# Editing an antibody Fv against an archaeal Smr/MutS family protein

The target, an archaeal Smr/MutS family protein or one domain of it: MTQRPVIDVHGMTREEAVRTIRANLLAFYDMGFPEVHIIHGKGQGILRDTVRDLLRATTFVRKARSGRPNEGGSGVTVAVFS

The starting Fv, numbered sequentially along each chain: VH: EVQLVESGGGLVQPGKSLKLSCEASGFTFRDHVMHWVRQAPGRGLESVAYIRGESDEQKYADAVKGRFTVSRDNAKNLLFLQMNILKSEDTAMYYCARLPGKRSYWGQGTMVTVSS VL: DIQMTQSPSSLPASLGDRVTINCQASQDIFNGLNWYQQKPGKAPKLLIYYASKLKDGVPSRFSGSGSGRDSSFTISSLESEDIGSYYCQQVLLLPLTFGPGTKLEIK

A model of the two together, with the target as the first chain:
Amino acid sequence: MTQRPVIDVHGMTREEAVRTIRANLLAFYDMGFPEVHIIHGKGQGILRDTVRDLLRATTFVRKARSGRPNEGGSGVTVAVFS
Amino acid sequence: EVQLVESGGGLVQPGKSLKLSCEASGFTFRDHVMHWVRQAPGRGLESVAYIRGESDEQKYADAVKGRFTVSRDNAKNLLFLQMNILKSEDTAMYYCARLPGKRSYWGQGTMVTVSS
Amino acid sequence: DIQMTQSPSSLPASLGDRVTINCQASQDIFNGLNWYQQKPGKAPKLLIYYASKLKDGVPSRFSGSGSGRDSSFTISSLESEDIGSYYCQQVLLLPLTFGPGTKLEIK
Repeated sequence: MTQRPVIDVHGMTREEAVRTIRANLLAFYDMGFPEVHIIHGKGQGILRDTVRDLLRATTFVRKARSGRPNEGGSGVTVAVFS
Repeated sequence: EVQLVESGGGLVQPGKSLKLSCEASGFTFRDHVMHWVRQAPGRGLESVAYIRGESDEQKYADAVKGRFTVSRDNAKNLLFLQMNILKSEDTAMYYCARLPGKRSYWGQGTMVTVSS
Repeated sequence: DIQMTQSPSSLPASLGDRVTINCQASQDIFNGLNWYQQKPGKAPKLLIYYASKLKDGVPSRFSGSGSGRDSSFTISSLESEDIGSYYCQQVLLLPLTFGPGTKLEIK
């Protein structure tokens, strides 16, 4: 499988990003994907930290990790589903 | 098939301790957030505690904070609830659960009665 | 934490009736909601997950709908085996939280 699901929230406010992730994360989990890639950007880390906090609170997320170099590095957080 | 089997319940006096266990089988235990949920007689369901798969986060209901400790042994597929300083209001059926979603599973429960 | 409310708390109904139970969340939970049936002395049984999806083996007379803050659960034609308590549960964010329950009685 070459396709990976992505939620792109870079450039959004914290509130917009949270809303967008909540709206899409459950749908990807329901579809059976093992993970989703969340693009938040590198910046000062405010949006990254917001994403990480949201994922730790999400019941069906097993863990969160930074993107690998071929996945966008520190500008991406990967939500690994249960 | 998924199975969750609780044990360790019983009758105890207020102020004493009790440790509950839950043995899991039929799934990759370490991949799942596990929950303890209780139900006092004639009452609704109440979340007590949860623990993430790598034991990297645990959280507790306010009513048990500081008295109860959730832990897990991923090598043995065991979930635990250490209950200290038990009170009469802790009297309930205690369920071990894997939540949420279409693959939610509950054990049969173990009864804890806290009475003089 | 997300608070859940549920109405009615007690619901007497006759066999064959259409029964509806409502559930509300304190914030948007999208379709992150389960419905459980519980018989006395038994563990809760999952009927509906993600607001509207029927778990395998659950009769088609059970259904769920809703998104956002408001959800409903319906039994299209009540049968005697449907007596019990029904709980909604938000399953979007930790800690998971339950509605207070609805006791369904045949009368």

All structures and outcomes here were computed predictions of the binding interface, not measurements.

## Trial 1: heavy-chain R52K+D56S, light-chain K53R+L93I

These edits weakened the modelled interaction, and the variant had no reliable pose. In the starting design, heavy-chain R52 hydrogen-bonded to the backbone of target R56 and V61, while heavy-chain D56 formed a salt bridge with target R56. Lysine offers fewer hydrogen-bond donors than arginine and serine is uncharged, so either could have loosened this patch.

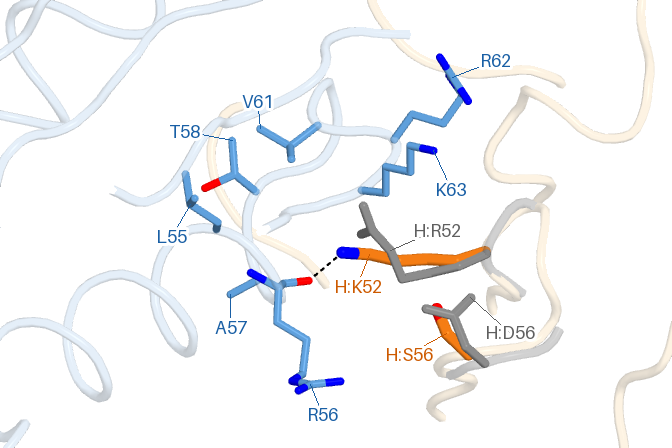
Heavy-chain R52K+D56S near target R56 and V61, with old side chains gray, new ones orange and target residues blue. Throughout, dashed lines are the polar contacts of just the one model drawn; the text counts only contacts that most of the models share.

## Trial 2: heavy-chain E57W, light-chain N31V+L92W+L96S

This set was predicted to bind worse, leaving no trustworthy pose. Heavy-chain E57 had formed a salt bridge with target R56, which tryptophan cannot do. Light-chain L92 and L96 had both contacted target T59, so added bulk at one and polarity at the other may also have hurt.

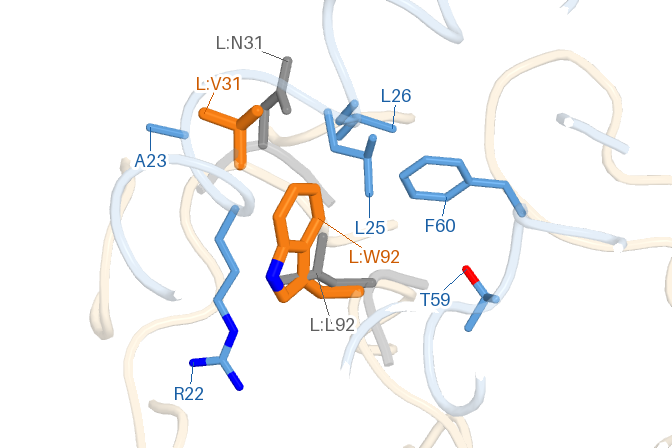
Light-chain L92W+N31V near target R22, L26, T59 and F60.

## Trial 3: heavy-chain V33I+G101V, light-chain K53R+L93I

The modelled interface improved greatly, and this variant became the parent sequence. Heavy-chain G101 had made no steady contact, whereas valine packed against target Y29 and F60, plausibly burying hydrophobic surface. Heavy-chain I33, like the valine before it, only grazed target T59.

Light-chain R53 kept the salt bridge to target D30, and light-chain residue 93 shifted from target A57 to R22. Both light-chain edits had appeared in trial 1, suggesting that the trouble there lay in the heavy chain.

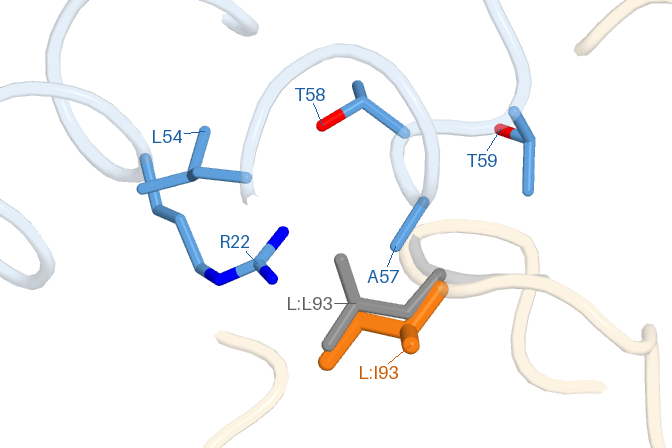
Light-chain L93I near target R22 and A57.

## Trial 4: light-chain D28N+G32E+I93L+L96F

These edits were predicted to destabilize the complex severely, and no dependable pose emerged. Light-chain G32 had sat beside target L26, an unpromising neighbor for a charged glutamate. Phenylalanine at light-chain 96 may also have crowded target T59, where leucine had packed.

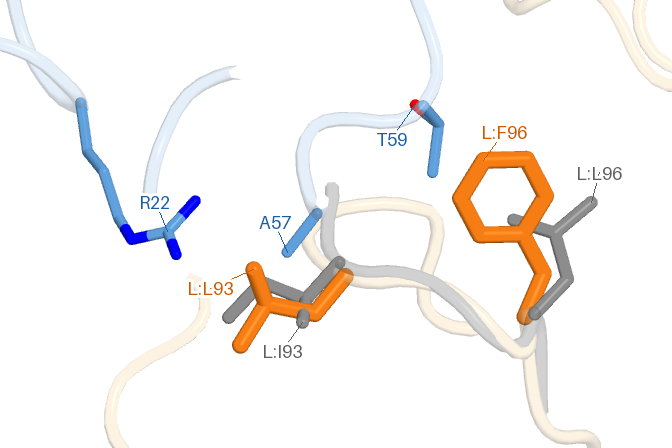
Light-chain I93L+L96F near target R22, A57 and T59, with the variant laid onto the parent sequence's pose.

## Trial 5: heavy-chain I33F+V101F, light-chain Y50A+V91Y

The modelled interaction became much weaker. Heavy-chain F101 touched target Y29 and D30 but no longer F60, and light-chain A50 gave up the tyrosine's packing on target L26 and D30. Heavy-chain R52 also lost its bonds to the backbone of target R56 and V61. New ring contacts, from heavy-chain F33 to target T59 and light-chain Y91 to target L26, apparently did not compensate.

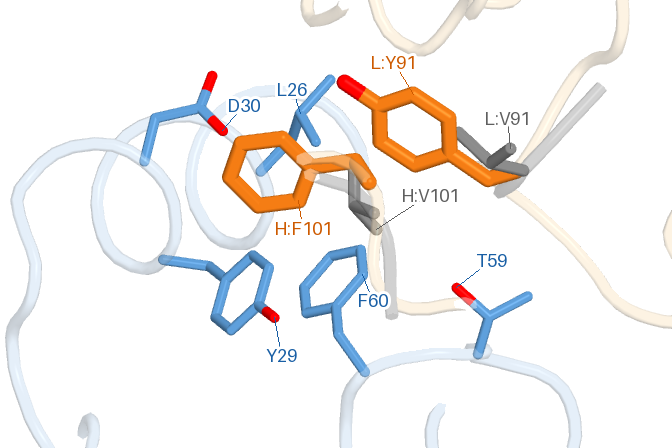
Heavy-chain V101F and light-chain V91Y near target L26, Y29, D30 and F60.

## Trial 6: heavy-chain V101N, light-chain I93S

Predicted binding was far worse with this pair, and the pose was uncertain. Heavy-chain V101 had rested against target Y29 and F60, and light-chain I93 against target R22. Polar replacements probably suited those contacts poorly, though neither edit was tested alone.

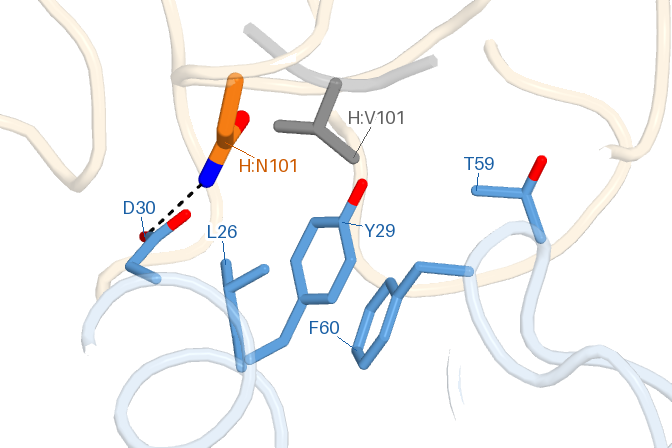
Heavy-chain V101N near target L26, Y29 and F60.

## Trial 7: light-chain N31V+L96V

This pair was predicted to stabilize the complex and was carried into the parent sequence. Light-chain residue 31 still only brushed target L26, and light-chain V96 touched target T59 less than leucine had. Elsewhere, heavy-chain D31 gained a salt bridge to target R62, and heavy-chain H32 packed on target S82. The smaller residue 96 may have let the Fv settle differently.

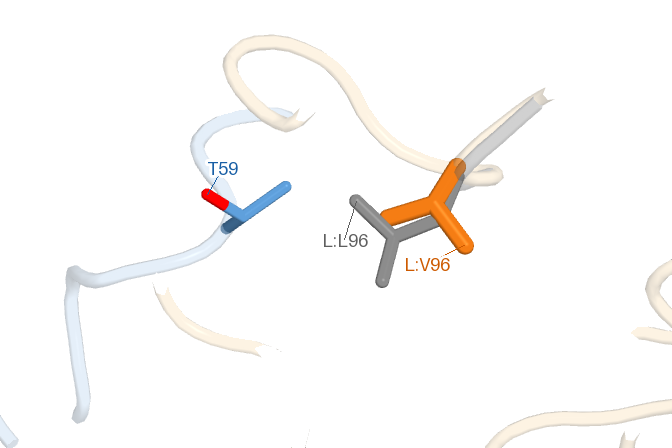
Light-chain L96V beside target T59.

## Trial 8: heavy-chain H32N, light-chain F30V+R53K+L94K

Here the modelled interface deteriorated. Heavy-chain N32 lost contact with target S82, and light-chain K53 did not retain the salt bridge to target D30, although lysine had made it in the starting design. Light-chain V30 still packed on target R22 and A23. Light-chain K94 added a hydrogen bond to the backbone of target R56, but heavy-chain R52 lost its own bond there.

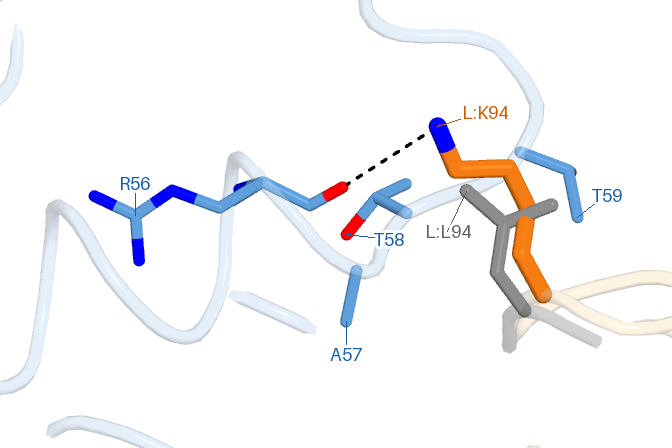
Light-chain L94K near target R56, A57 and T59.

## Trial 9: light-chain F30W+R53F+V91Q+L92Q

The modelled interaction weakened sharply. Light-chain L92 had packed against target R22 and F60 and shared a backbone hydrogen bond with T59, and glutamine kept none of these. Light-chain F53, being uncharged, lost the salt bridge to target D30. Light-chain W30 and Q91 preserved their predecessors' contacts, making the other two edits likelier causes.

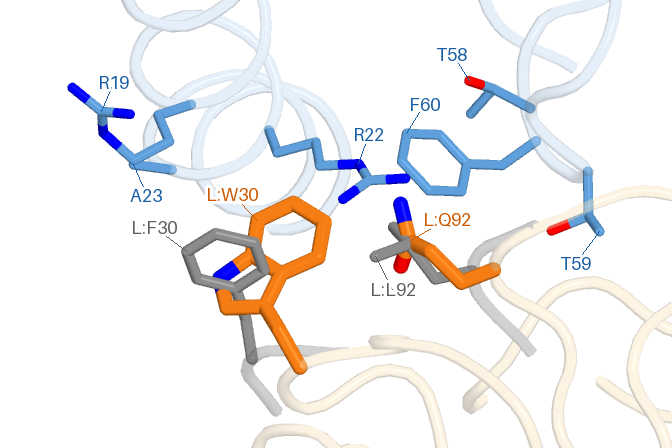
Light-chain L92Q+F30W near target R22, A23, T59 and F60.

## Trial 10: heavy-chain R52Y, light-chain V31K

This variant was predicted to bind worse. Heavy-chain R52 had hydrogen-bonded to the backbone of target R56, V61 and R62, whereas tyrosine bonded only to R56 and packed against it. Arginine's multiple donors seemed worth the like charge near target R56. Light-chain residue 31 remained at the fringe of target L26.

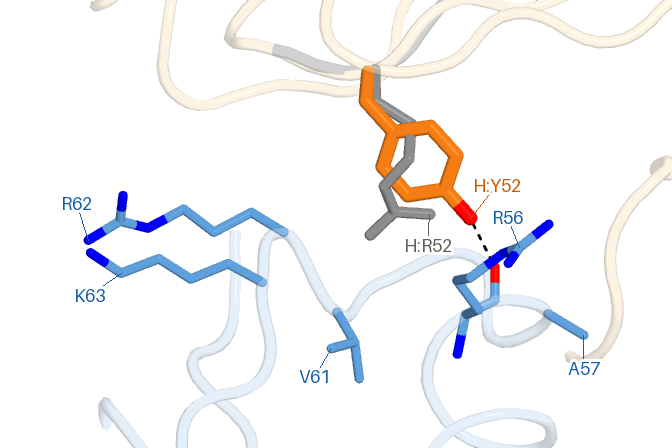
Heavy-chain R52Y near target R56, V61 and R62.

## Trial 11: heavy-chain V101G+R103S, light-chain F30Y+V96L

A large deterioration of the modelled interface followed. Heavy-chain V101 had packed on target L26 and F60 in the parent sequence, but glycine merely skimmed Y29, which plausibly explained much of the loss. The variant fell behind even though light-chain Y30 gained a hydrogen bond to the backbone of target R19 and light-chain L96 restored packing on target T59.

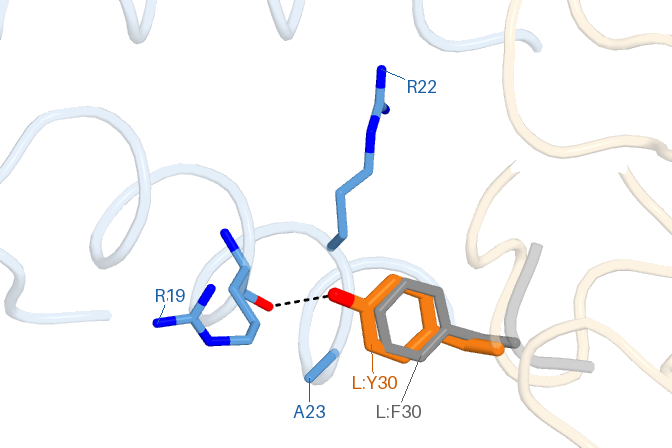
Light-chain F30Y near target R19, R22 and A23.

## Trial 12: heavy-chain V101I+R103Q, light-chain V91M+I93Y

Predicted binding was essentially unchanged, so the parent sequence stayed. Heavy-chain I101 still packed on target F60, now with Y29 in place of L26. Light-chain M91 kept its backbone hydrogen bond to target T59, and light-chain Y93 still lay against target R22. Heavy-chain residue 103 had no steady contact in either form. Gains and losses elsewhere may have cancelled out.

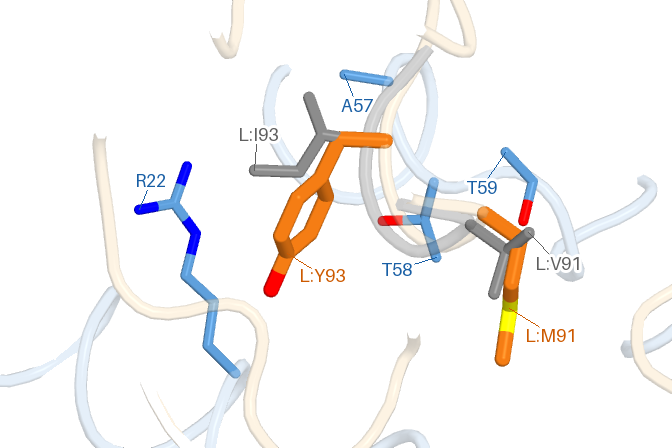
Light-chain I93Y+V91M near target R22 and T59.

## Trial 13: heavy-chain D31E+R103Q, light-chain F30T+V96Y

These edits were predicted to destabilize the complex heavily, and the Fv could not be placed reliably. Heavy-chain D31 had engaged target R62 and S82, and light-chain F30 had covered target R22 and A23. The longer acid or the small polar threonine could have disturbed those contacts, while tyrosine at light-chain 96 may have crowded target T59.

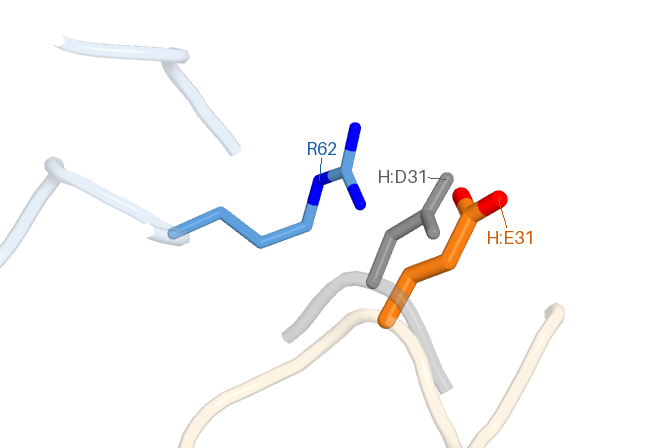
Heavy-chain D31E beside target R62.

## Trial 14: light-chain L92S+I93F

The modelled interaction was far weaker. Like glutamine earlier, serine at light-chain 92 lost both the packing on target R22 and F60 and the backbone hydrogen bond to T59. Leucine's side chain may therefore have helped position the loop's backbone. Light-chain F93 still packed on target R22, making it the less likely cause.

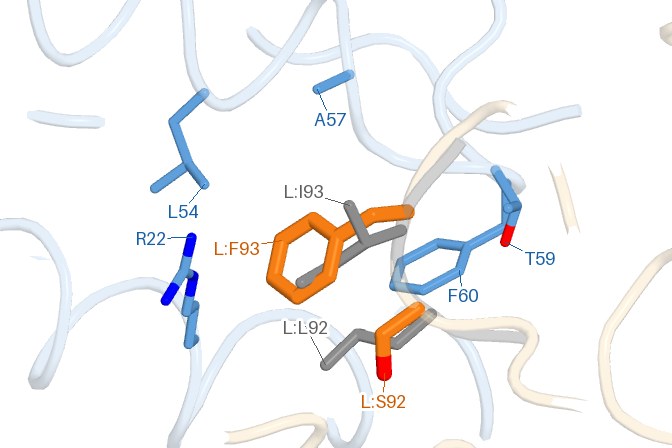
Light-chain L92S+I93F near target R22, T59 and F60.

## Trial 15: heavy-chain D31N+E54D, light-chain F30L+G32A

The modelled interaction grew stronger, and all four edits were kept. Light-chain L30 packed on target R22 and L26, where phenylalanine had covered R22 and A23, and heavy-chain R52 gained a bond to the backbone of target T58. Light-chain A32 still only grazed target L26, and heavy-chain D54 made no steady contact.

Heavy-chain N31 stayed against target R62 but lost the salt bridge and the hydrogen bond to target S82, while light-chain L92 lost its packing on target F60. The contacts alone did not clearly explain the gain.

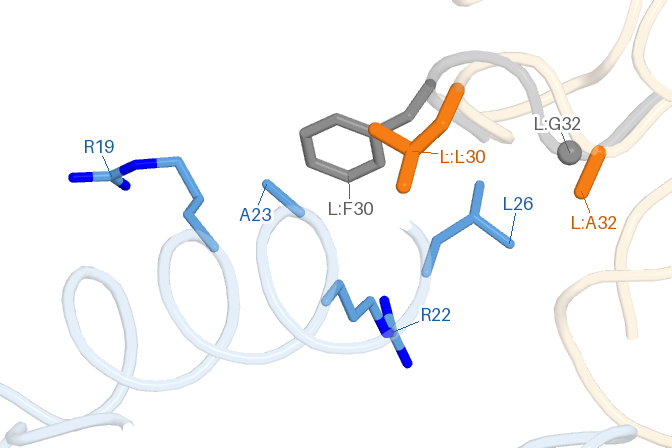
Light-chain F30L+G32A near target R22, A23 and L26.

## The resulting design

The best design combined the edits of trials 3, 7 and 15. It had a confidently modelled interface and was predicted to bind far better than the starting Fv.

Its sequence: VH: EVQLVESGGGLVQPGKSLKLSCEASGFTFRNHIMHWVRQAPGRGLESVAYIRGDSDEQKYADAVKGRFTVSRDNAKNLLFLQMNILKSEDTAMYYCARLPVKRSYWGQGTMVTVSS VL: DIQMTQSPSSLPASLGDRVTINCQASQDILVALNWYQQKPGKAPKLLIYYASRLKDGVPSRFSGSGSGRDSSFTISSLESEDIGSYYCQQVLILPVTFGPGTKLEIK

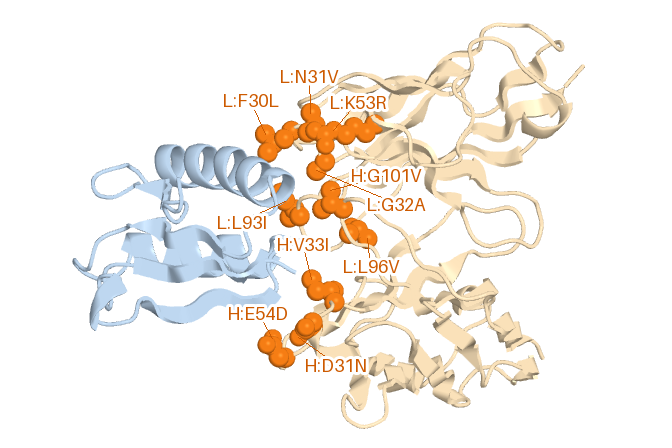
The whole final complex, with the target pale blue, the binder pale orange and side chains that differ from the start as orange spheres.

## What the predictions favored

Because edits came in groups, each preference is an inference. Around target R22, L26, Y29 and F60, the predictions favored medium-sized aliphatic side chains: valine or isoleucine at heavy-chain 101, leucine at light-chain 30 and 92, and isoleucine at light-chain 93, where tyrosine also seemed tolerable. Light-chain Y50 covered target L26 and D30.

The target's stretch from L55 to V61 called for hydrogen bonds to its backbone, supplied by the heavy-chain R52 side chain and the backbone of light-chain 91, 92 and 94. Opposite charges flanked these contacts, with heavy-chain E57 meeting target R56, and heavy-chain K102 and light-chain R53 meeting target D30. The salt bridge to target R62 appeared dispensable.

The predictions argued against replacing heavy-chain R52 or light-chain L92, putting glycine, asparagine or phenylalanine at heavy-chain 101, and placing an aromatic ring at light-chain 96, where the smaller valine was favored.